Substitutions in a minibinder against a DUF6624 domain-containing protein

The target was a DUF6624 domain-containing protein from Bacteroidota.

Target sequence: MKSEVDKGNAKPSNYGLLVDRVMLNIGKQQVYGTQVDYNMETGQAFPRDLKDRAEVNKRRKSIGLEPIEEYLNGMSEMHFEMNKEGYLKKGIREPKLYKVE

Starting binder, the initial reference: QSLTSDELRALVRYMYPIWKAALKRKGKKAALRAAKKAYKYYRRKYGSRLTPDDFIQIIAYLDQRADDPDAEEISDEEIEEFIAALQ

Computed backbone of the complex, before any changes:
Amino acid sequence: MKSEVDKGNAKPSNYGLLVDRVMLNIGKQQVYGTQVDYNMETGQAFPRDLKDRAEVNKRRKSIGLEPIEEYLNGMSEMHFEMNKEGYLKKGIREPKLYKVE
Amino acid sequence: QSLTSDELRALVRYMYPIWKAALKRKGKKAALRAAKKAYKYYRRKYGSRLTPDDFIQIIAYLDQRADDPDAEEISDEEIEEFIAALQ
Repeated sequence: MKSEVDKGNAKPSNYGLLVDRVMLNIGKQQVYGTQVDYNMETGQAFPRDLKDRAEVNKRRKSIGLEPIEEYLNGMSEMHFEMNKEGYLKKGIREPKLYKVE
Repeated sequence: QSLTSDELRALVRYMYPIWKAALKRKGKKAALRAAKKAYKYYRRKYGSRLTPDDFIQIIAYLDQRADDPDAEEISDEEIEEFIAALQ
């Protein structure tokens, strides 16, 4: 699968998604952080069972993915919008986002 | 009891032009509102077979593809690749 990304056959997001779903399905930690859960008190997305969080952006860069913080912020914003009525009822008017340069 | 490949393919093909057009015309917030309207429709149609998380994963994929200047349309081959990665 990685060699197919190197040859341009598979898109980086599809490759990362496949790897992470396979790893989680066999009880292992995900590699690229594509699979997330949400903090329902803040709306903030966070990766499930991620291998070596400190080095994840090196792994993501190696297959052409954006930094995980940008990805997670997008997921947070989408999640918040889909669940906005519930968040507003709790007094939460925007999701908590990661700092991005 | 998730959506079938045919149902996912139809959803992706329907949503991409809507997402891209809304994004181009009025930006991310407008695109999200359009996506939420579509989500309510598909949620009513498919019930628990379509979770919010599944739908968000699809929209994240469409948003990533819309950033690619060469991605006017998503090929059938690429859609099948994405569907396989989801399953």

All structures and all effects on binding were computed, not measured.

1. The first candidate carried A35I, and of the two, reference and candidate, the better predicted binder was the reference. In the binder's helix 2, A35 had only grazed target M82, and isoleucine kept no stable contact with the target. A larger, β-branched side chain may have fitted this helical position less well than alanine.

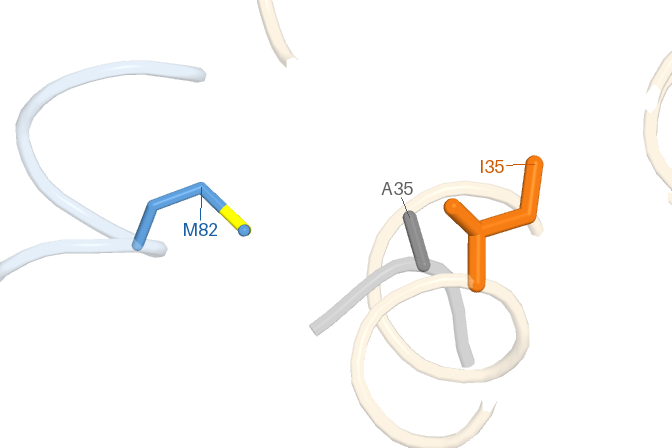
A35I near target M82, with the old side chain in gray, the new one in orange and the target residue in blue. These views use one predicted model apiece and draw its polar contacts as dashes; the description keeps to bonds found in a majority of the models.

2. The computed verdict on Y39I/R65K was greatly reduced binding. Y39 in helix 2 had brushed target M82, while R65 in helix 3 had rested against target K11 despite their like charges. The candidate could not be placed reliably on the target. Lysine preserved the positive charge at position 65, but this pair alone could not show which substitution did the damage.

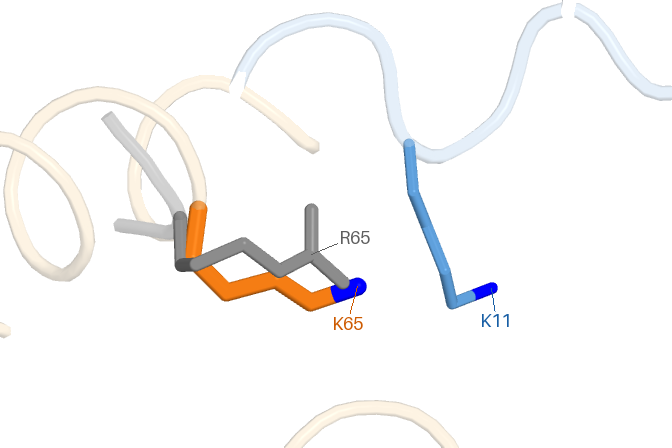
R65K beside target K11.

3. L32E/F82H/A84G was expected to weaken binding severely. L32 in helix 2 had packed against target M78 and E81; in helix 4, F82 had covered target L17 and A84 had just reached target L18. No dependable bound arrangement emerged. Placing a carboxylate near a methionine and a glutamate, making a ring more polar, and loosening a helix with glycine were all plausible causes.

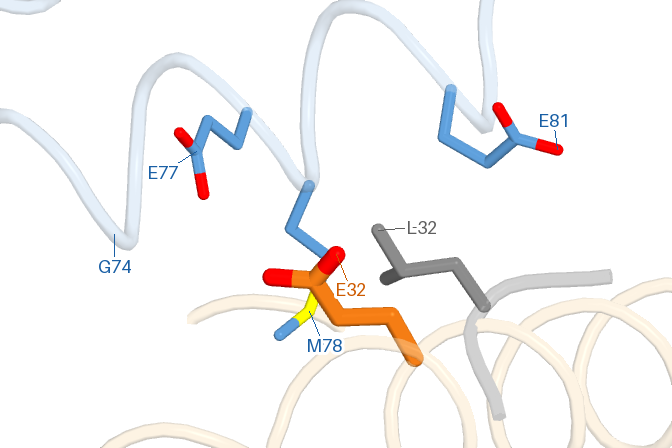
L32E with target G74, E77, M78 and E81.

4. Put simply, Q57F/D63L made the modelled binder stick far less tightly. Both positions lay in helix 3, where Q57 had leaned on target L17 and hydrogen-bonded to target Y71, and D63 had lain against target M78. The candidate's position on the target was uncertain. Phenylalanine could not reproduce the glutamine's hydrogen bond, a likely cost, although D63L may also have contributed.

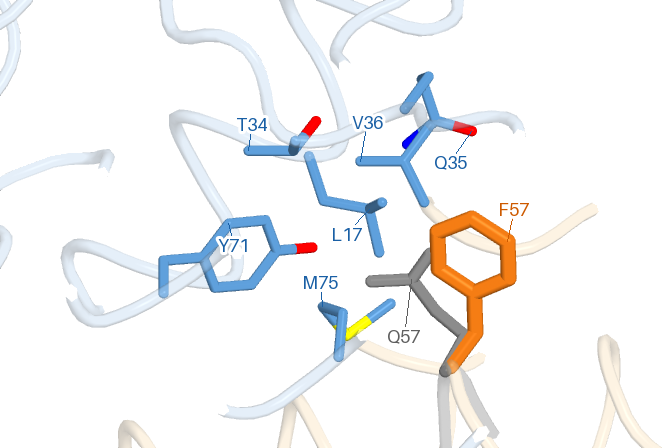
Q57F among target L17, T34, Q35, V36, Y71 and M75.

5. Between the reference and Y39I alone, the prediction favored the reference by a wide margin. The light touch of this helix 2 tyrosine on target M82 gave way to a complex that could not be modelled with confidence. Y39I was therefore sufficient for a loss like that of candidate 2, without R65K. So faint a contact did not explain so large an effect.

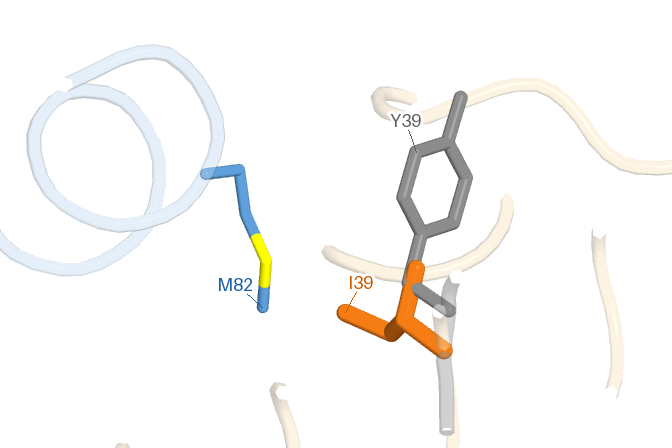
Y39I next to target M82.

6. For Y61S, the verdict was reduced predicted binding. Y61 in helix 3 had skimmed target S13 and N14, and serine skimmed target S13 and L17. Elsewhere, binder F82 shifted from target L17 to N14, and binder K36 gained a salt bridge with target E81. The ring at position 61 may have helped hold F82 on its hydrophobic partner.

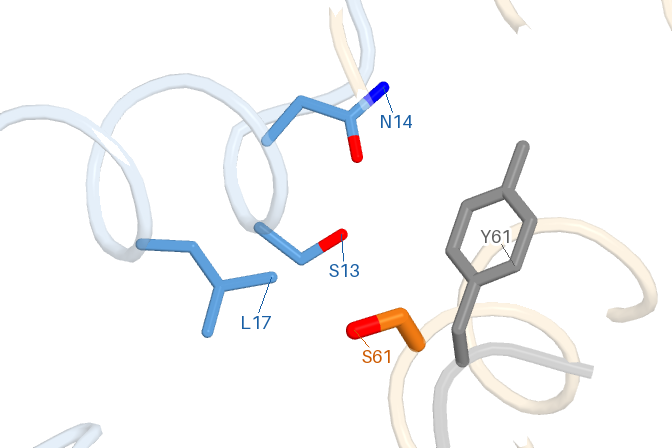
Y61S with target S13, N14 and L17.

7. F55S was expected to weaken binding sharply. F55 in helix 3 had packed against target M82, and the serine candidate found no convincing placement. Aromatic rings pair well with methionine, so a small polar replacement probably removed useful hydrophobic surface and may also have loosened the binder's helical bundle.

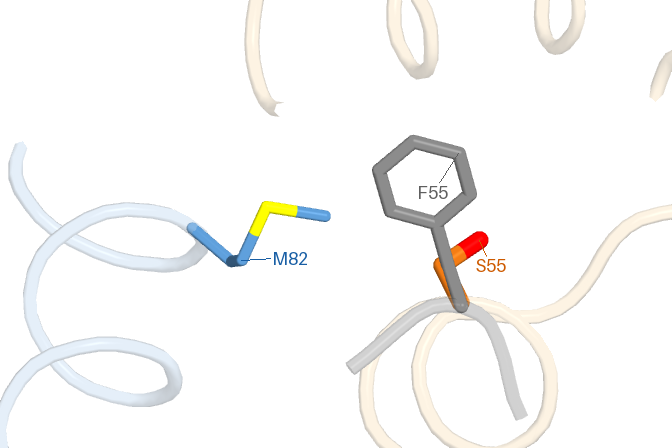
F55S beside target M82.

8. In short, A60I gave the binder a looser predicted hold. A60 in helix 3 had sat against target M78. Isoleucine instead met target Y71, G74 and M75, and binder Q57 gained a hydrogen bond to the backbone of target T34. The new contacts brought no net benefit, which suggested that a small side chain let the helix seat better against target M78.

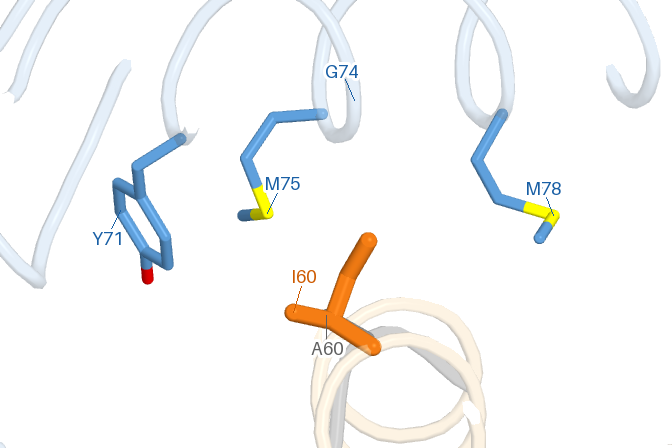
A60I among target Y71, G74, M75 and M78.

9. Of the reference and A35S/D63R/R65L, the better modelled binder was the reference. S35 in helix 2 grazed target M82 as alanine had. In helix 3, R63 lost the aspartate's contact with target M78, while L65 stayed against target K11 without the like charge. Binder Y61 also came to rest on target L17. The loss at position 63 may have outweighed any electrostatic relief, but the substitutions were not separated.

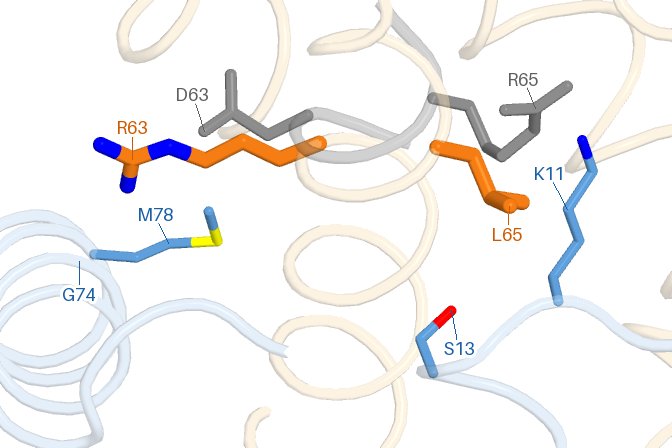
R65L and D63R with target K11, S13, G74 and M78.

10. The predicted verdict on E78R was reduced binding. E78 in helix 4 had lain against target K11, whereas arginine hydrogen-bonded to the backbone of target N9 instead. Reversing a negative charge beside a target lysine probably cost more than the new bond returned.

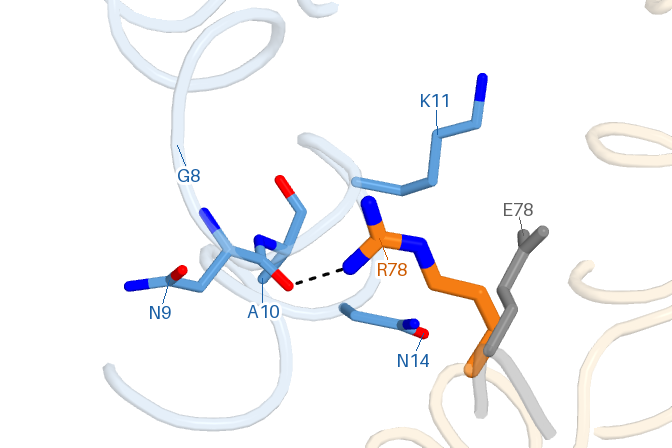
E78R with target G8, N9, A10, K11 and N14.

11. S48D was expected to leave binding about as it was. Neither serine nor aspartate at this binder loop position made lasting contact with the target, so the added charge presumably had little to act on. The substitution was not kept.

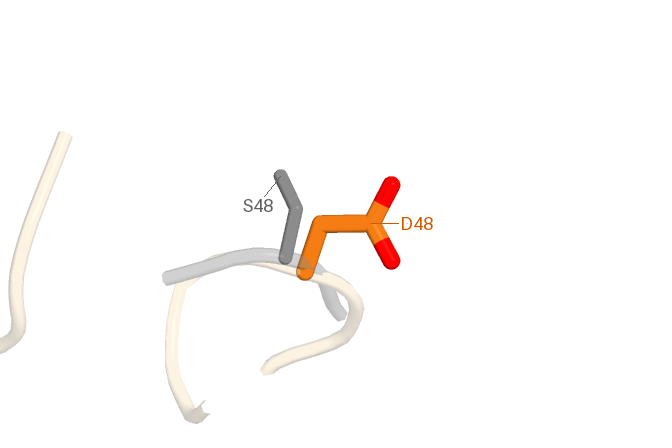
S48D, with no target residue close enough to be drawn.

12. Put simply, L32Q/A35N/D63V made the binder stick less tightly in the prediction. In helix 2, position 32 lost its packing against target M78 and E81, and position 35 its slight touch on target M82. In helix 3, position 63 left target M78. Binder K36 also lost its contact with target M82 and its hydrogen bond to the backbone of target E81. Polar amides may have suited this methionine-rich surface poorly, though no single substitution could be blamed.

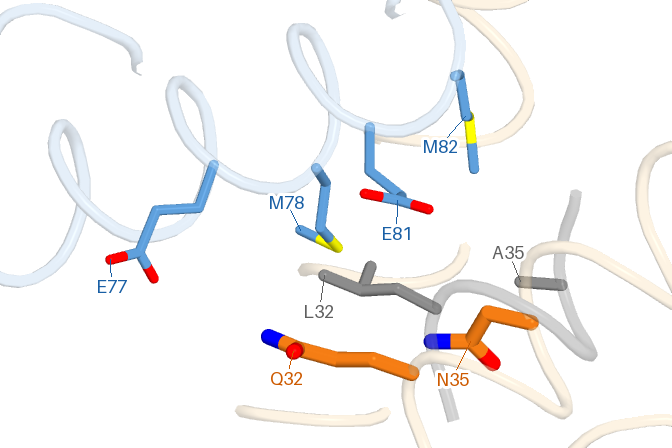
L32Q and A35N with target E77, M78, E81 and M82.

13. When I56Y/A85L was set against the reference, the better predicted binder was the reference. In helix 3, Y56 kept the isoleucine's contacts with target M78, H79 and M82, exchanged target M75 for Y38, and hydrogen-bonded to target N83. In helix 4, L85 retained alanine's packing against target L17 and L18 and its backbone hydrogen bond to target R21. Binder D53 gained a salt bridge with target R48, and binder Q57 a hydrogen bond to the backbone of target T34. These contacts did not explain the decline; extra bulk at either site was a possible cause.

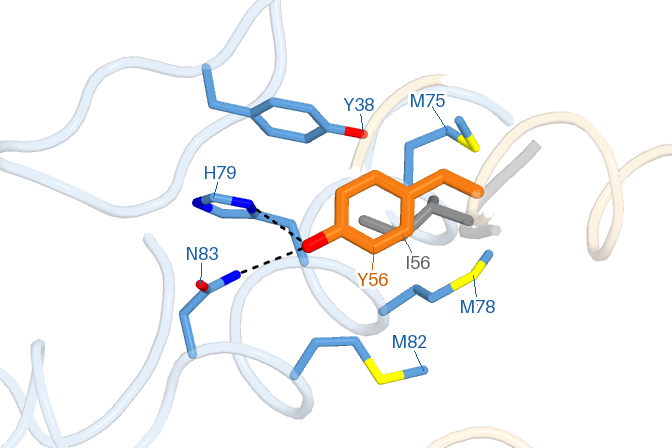
I56Y among target Y38, M75, M78, H79, M82 and N83.

14. The computed verdict on Y61F was improved binding. The helix 3 tyrosine had lightly touched target S13 and N14, and phenylalanine brushed only N14, so direct contacts did not account for the gain. Taken with Y61S, the result suggested that the ring was useful and that the position was better off without a hydroxyl. This candidate replaced the starting binder as the reference.

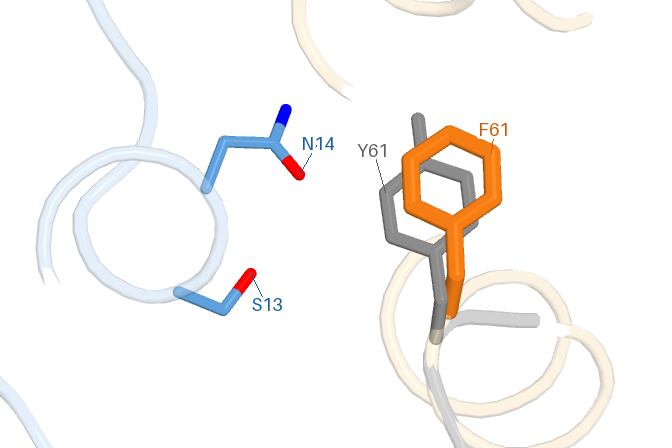
Y61F beside target S13 and N14.

15. K28Y/I56L/I59L was expected to improve binding over the Y61F reference. In helix 2, K28 had grazed target M78, whereas Y28 lay against target E77. In helix 3, L56 kept target M78 and H79 and traded target M75 and M82 for Y38, while L59 stayed on target M78. Binder E81 lost its hydrogen bond to the backbone of target K11. The broad tyrosine ring or the leucines' shape and helix preference could have helped. All three substitutions were carried forward, their separate effects unknown.

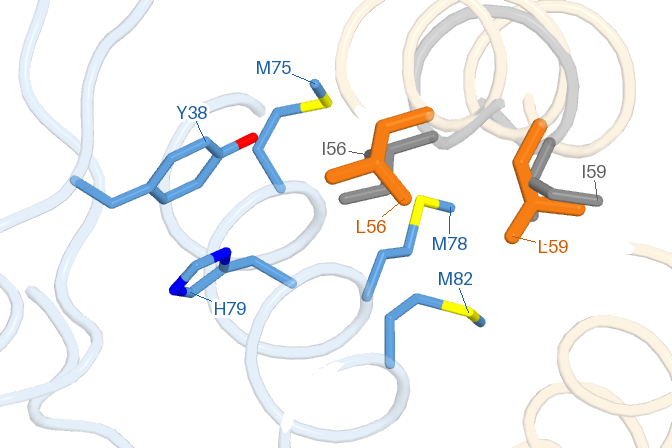
I56L and I59L with target Y38, M75, M78, H79 and M82.

16. In plain terms, A85W left the binder with a much weaker predicted grip. A85 in helix 4 had nestled against target L17 and L18, with its backbone hydrogen-bonded to target R21. With tryptophan, no reliable complex was obtained. The indole was probably too large for a spot where the binder's backbone approached the target so closely.

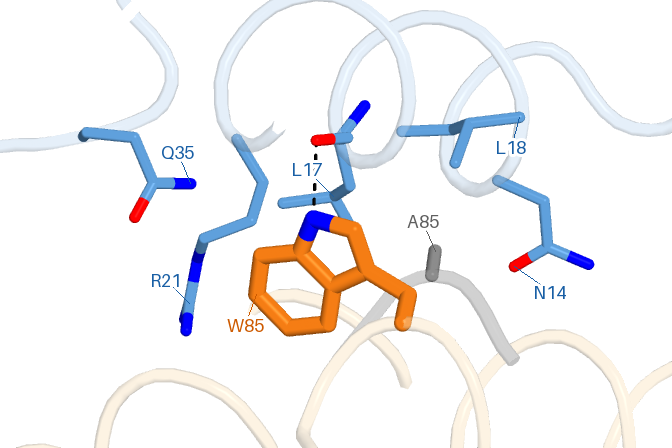
A85W among target N14, L17, L18, R21 and Q35.

17. Of the two, the reference and A85D/L86E, the better computed binder was the reference, by far. Both helix 4 residues had hydrogen-bonded to target R21 through their backbones, and A85 had also met target L17 and L18. The candidate's binding mode was unresolved. Despite the nearby arginine, pressing a carboxylate against leucines was probably costly, although L86E could have shared responsibility.

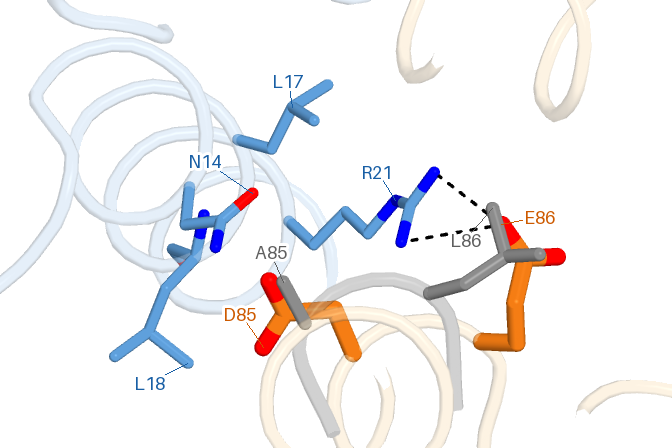
A85D and L86E with target N14, L17, L18 and R21.

18. The verdict on P69E/E77Q was essentially unchanged predicted binding. Position 69, in a binder loop, had no persistent target contact before or after. In helix 4, E77 had also lacked one, while Q77 hydrogen-bonded to the backbone of target G8. A peripheral bond in competition with water may have been worth little. Neither substitution was kept.

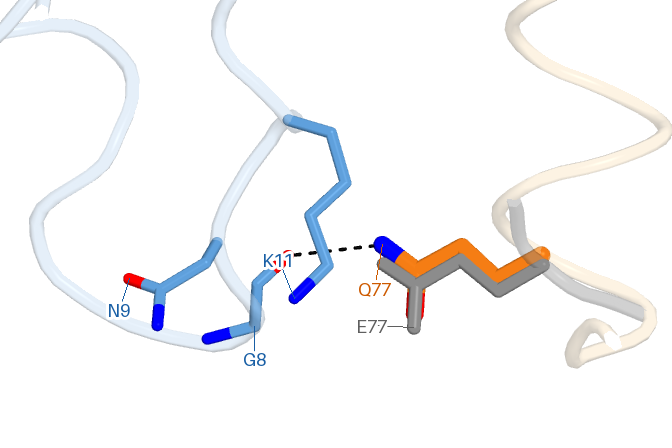
E77Q near target G8, N9 and K11.

19. Put simply, P52Q/R65E made the modelled binder stick more tightly. In the current reference, neither helix 3 residue had held a stable target contact. Q52 packed against target M82 and hydrogen-bonded to target N83, while E65 lay against target K11 and formed a salt bridge with it. Binder L56 picked up target M82, and binder E81 recovered its hydrogen bond to the backbone of target K11. Either the new amide or the complementary charge, or both, could have produced the gain. Both substitutions were kept.

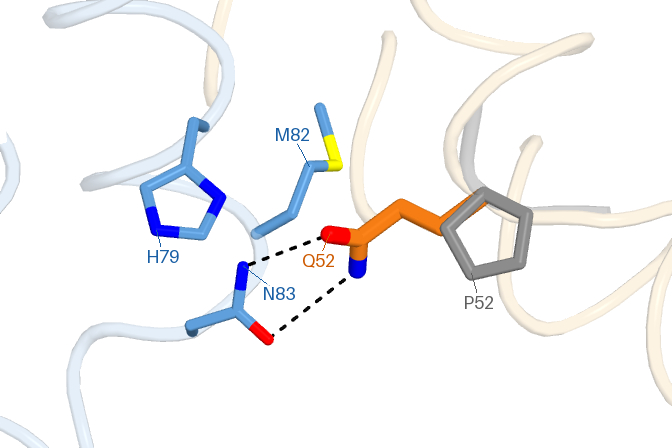
P52Q with target H79, M82 and N83.

The best design overall was candidate 19, which carried K28Y/P52Q/I56L/I59L/Y61F/R65E. It was predicted to bind far better than the starting binder, and its interface was modelled with confidence.

Final sequence: QSLTSDELRALVRYMYPIWKAALKRKGYKAALRAAKKAYKYYRRKYGSRLTQDDFLQILAFLDQEADDPDAEEISDEEIEEFIAALQ

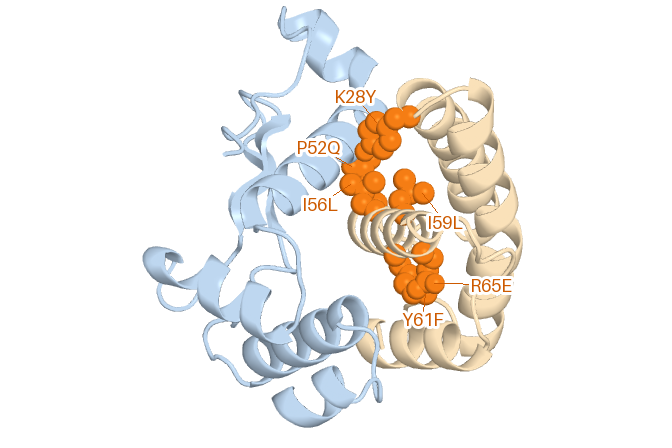
The whole final complex, with the target in pale blue, the binder in pale orange and the side chains that differ from the start as orange spheres.

The predictions favored hydrophobic cover for the target helix bearing M78 and M82, supplied by binder L32, Y39, L56 and L59. Around it, binder Y28 met target E77, binder K36 bonded to the backbone of target E81, and binder Q52 bonded to target N83. A second hydrophobic patch, target L17 and L18, was served by the binder's aromatic F82 and small A85, with the backbone at binder positions 85 and 86 bonded to target R21. Polar contacts completed the interface: binder Q57 with target T34 and Y71, binder Q64 with target S13, and the acidic binder residues E65, E78 and E81 around target K11 and N14.

The predictions also favored phenylalanine at binder positions 55 and 61 and alanine at 35 and 60. Single substitutions argued against removing the rings at 39, 55 or 61, placing isoleucine at 35 or 60 or tryptophan at 85, and reversing the charge at 78. With less certainty, because they appeared only in combinations, polar residues at 32 or 82, acids at 85 or 86, and replacements for binder Q57 or D63 were also changes to avoid.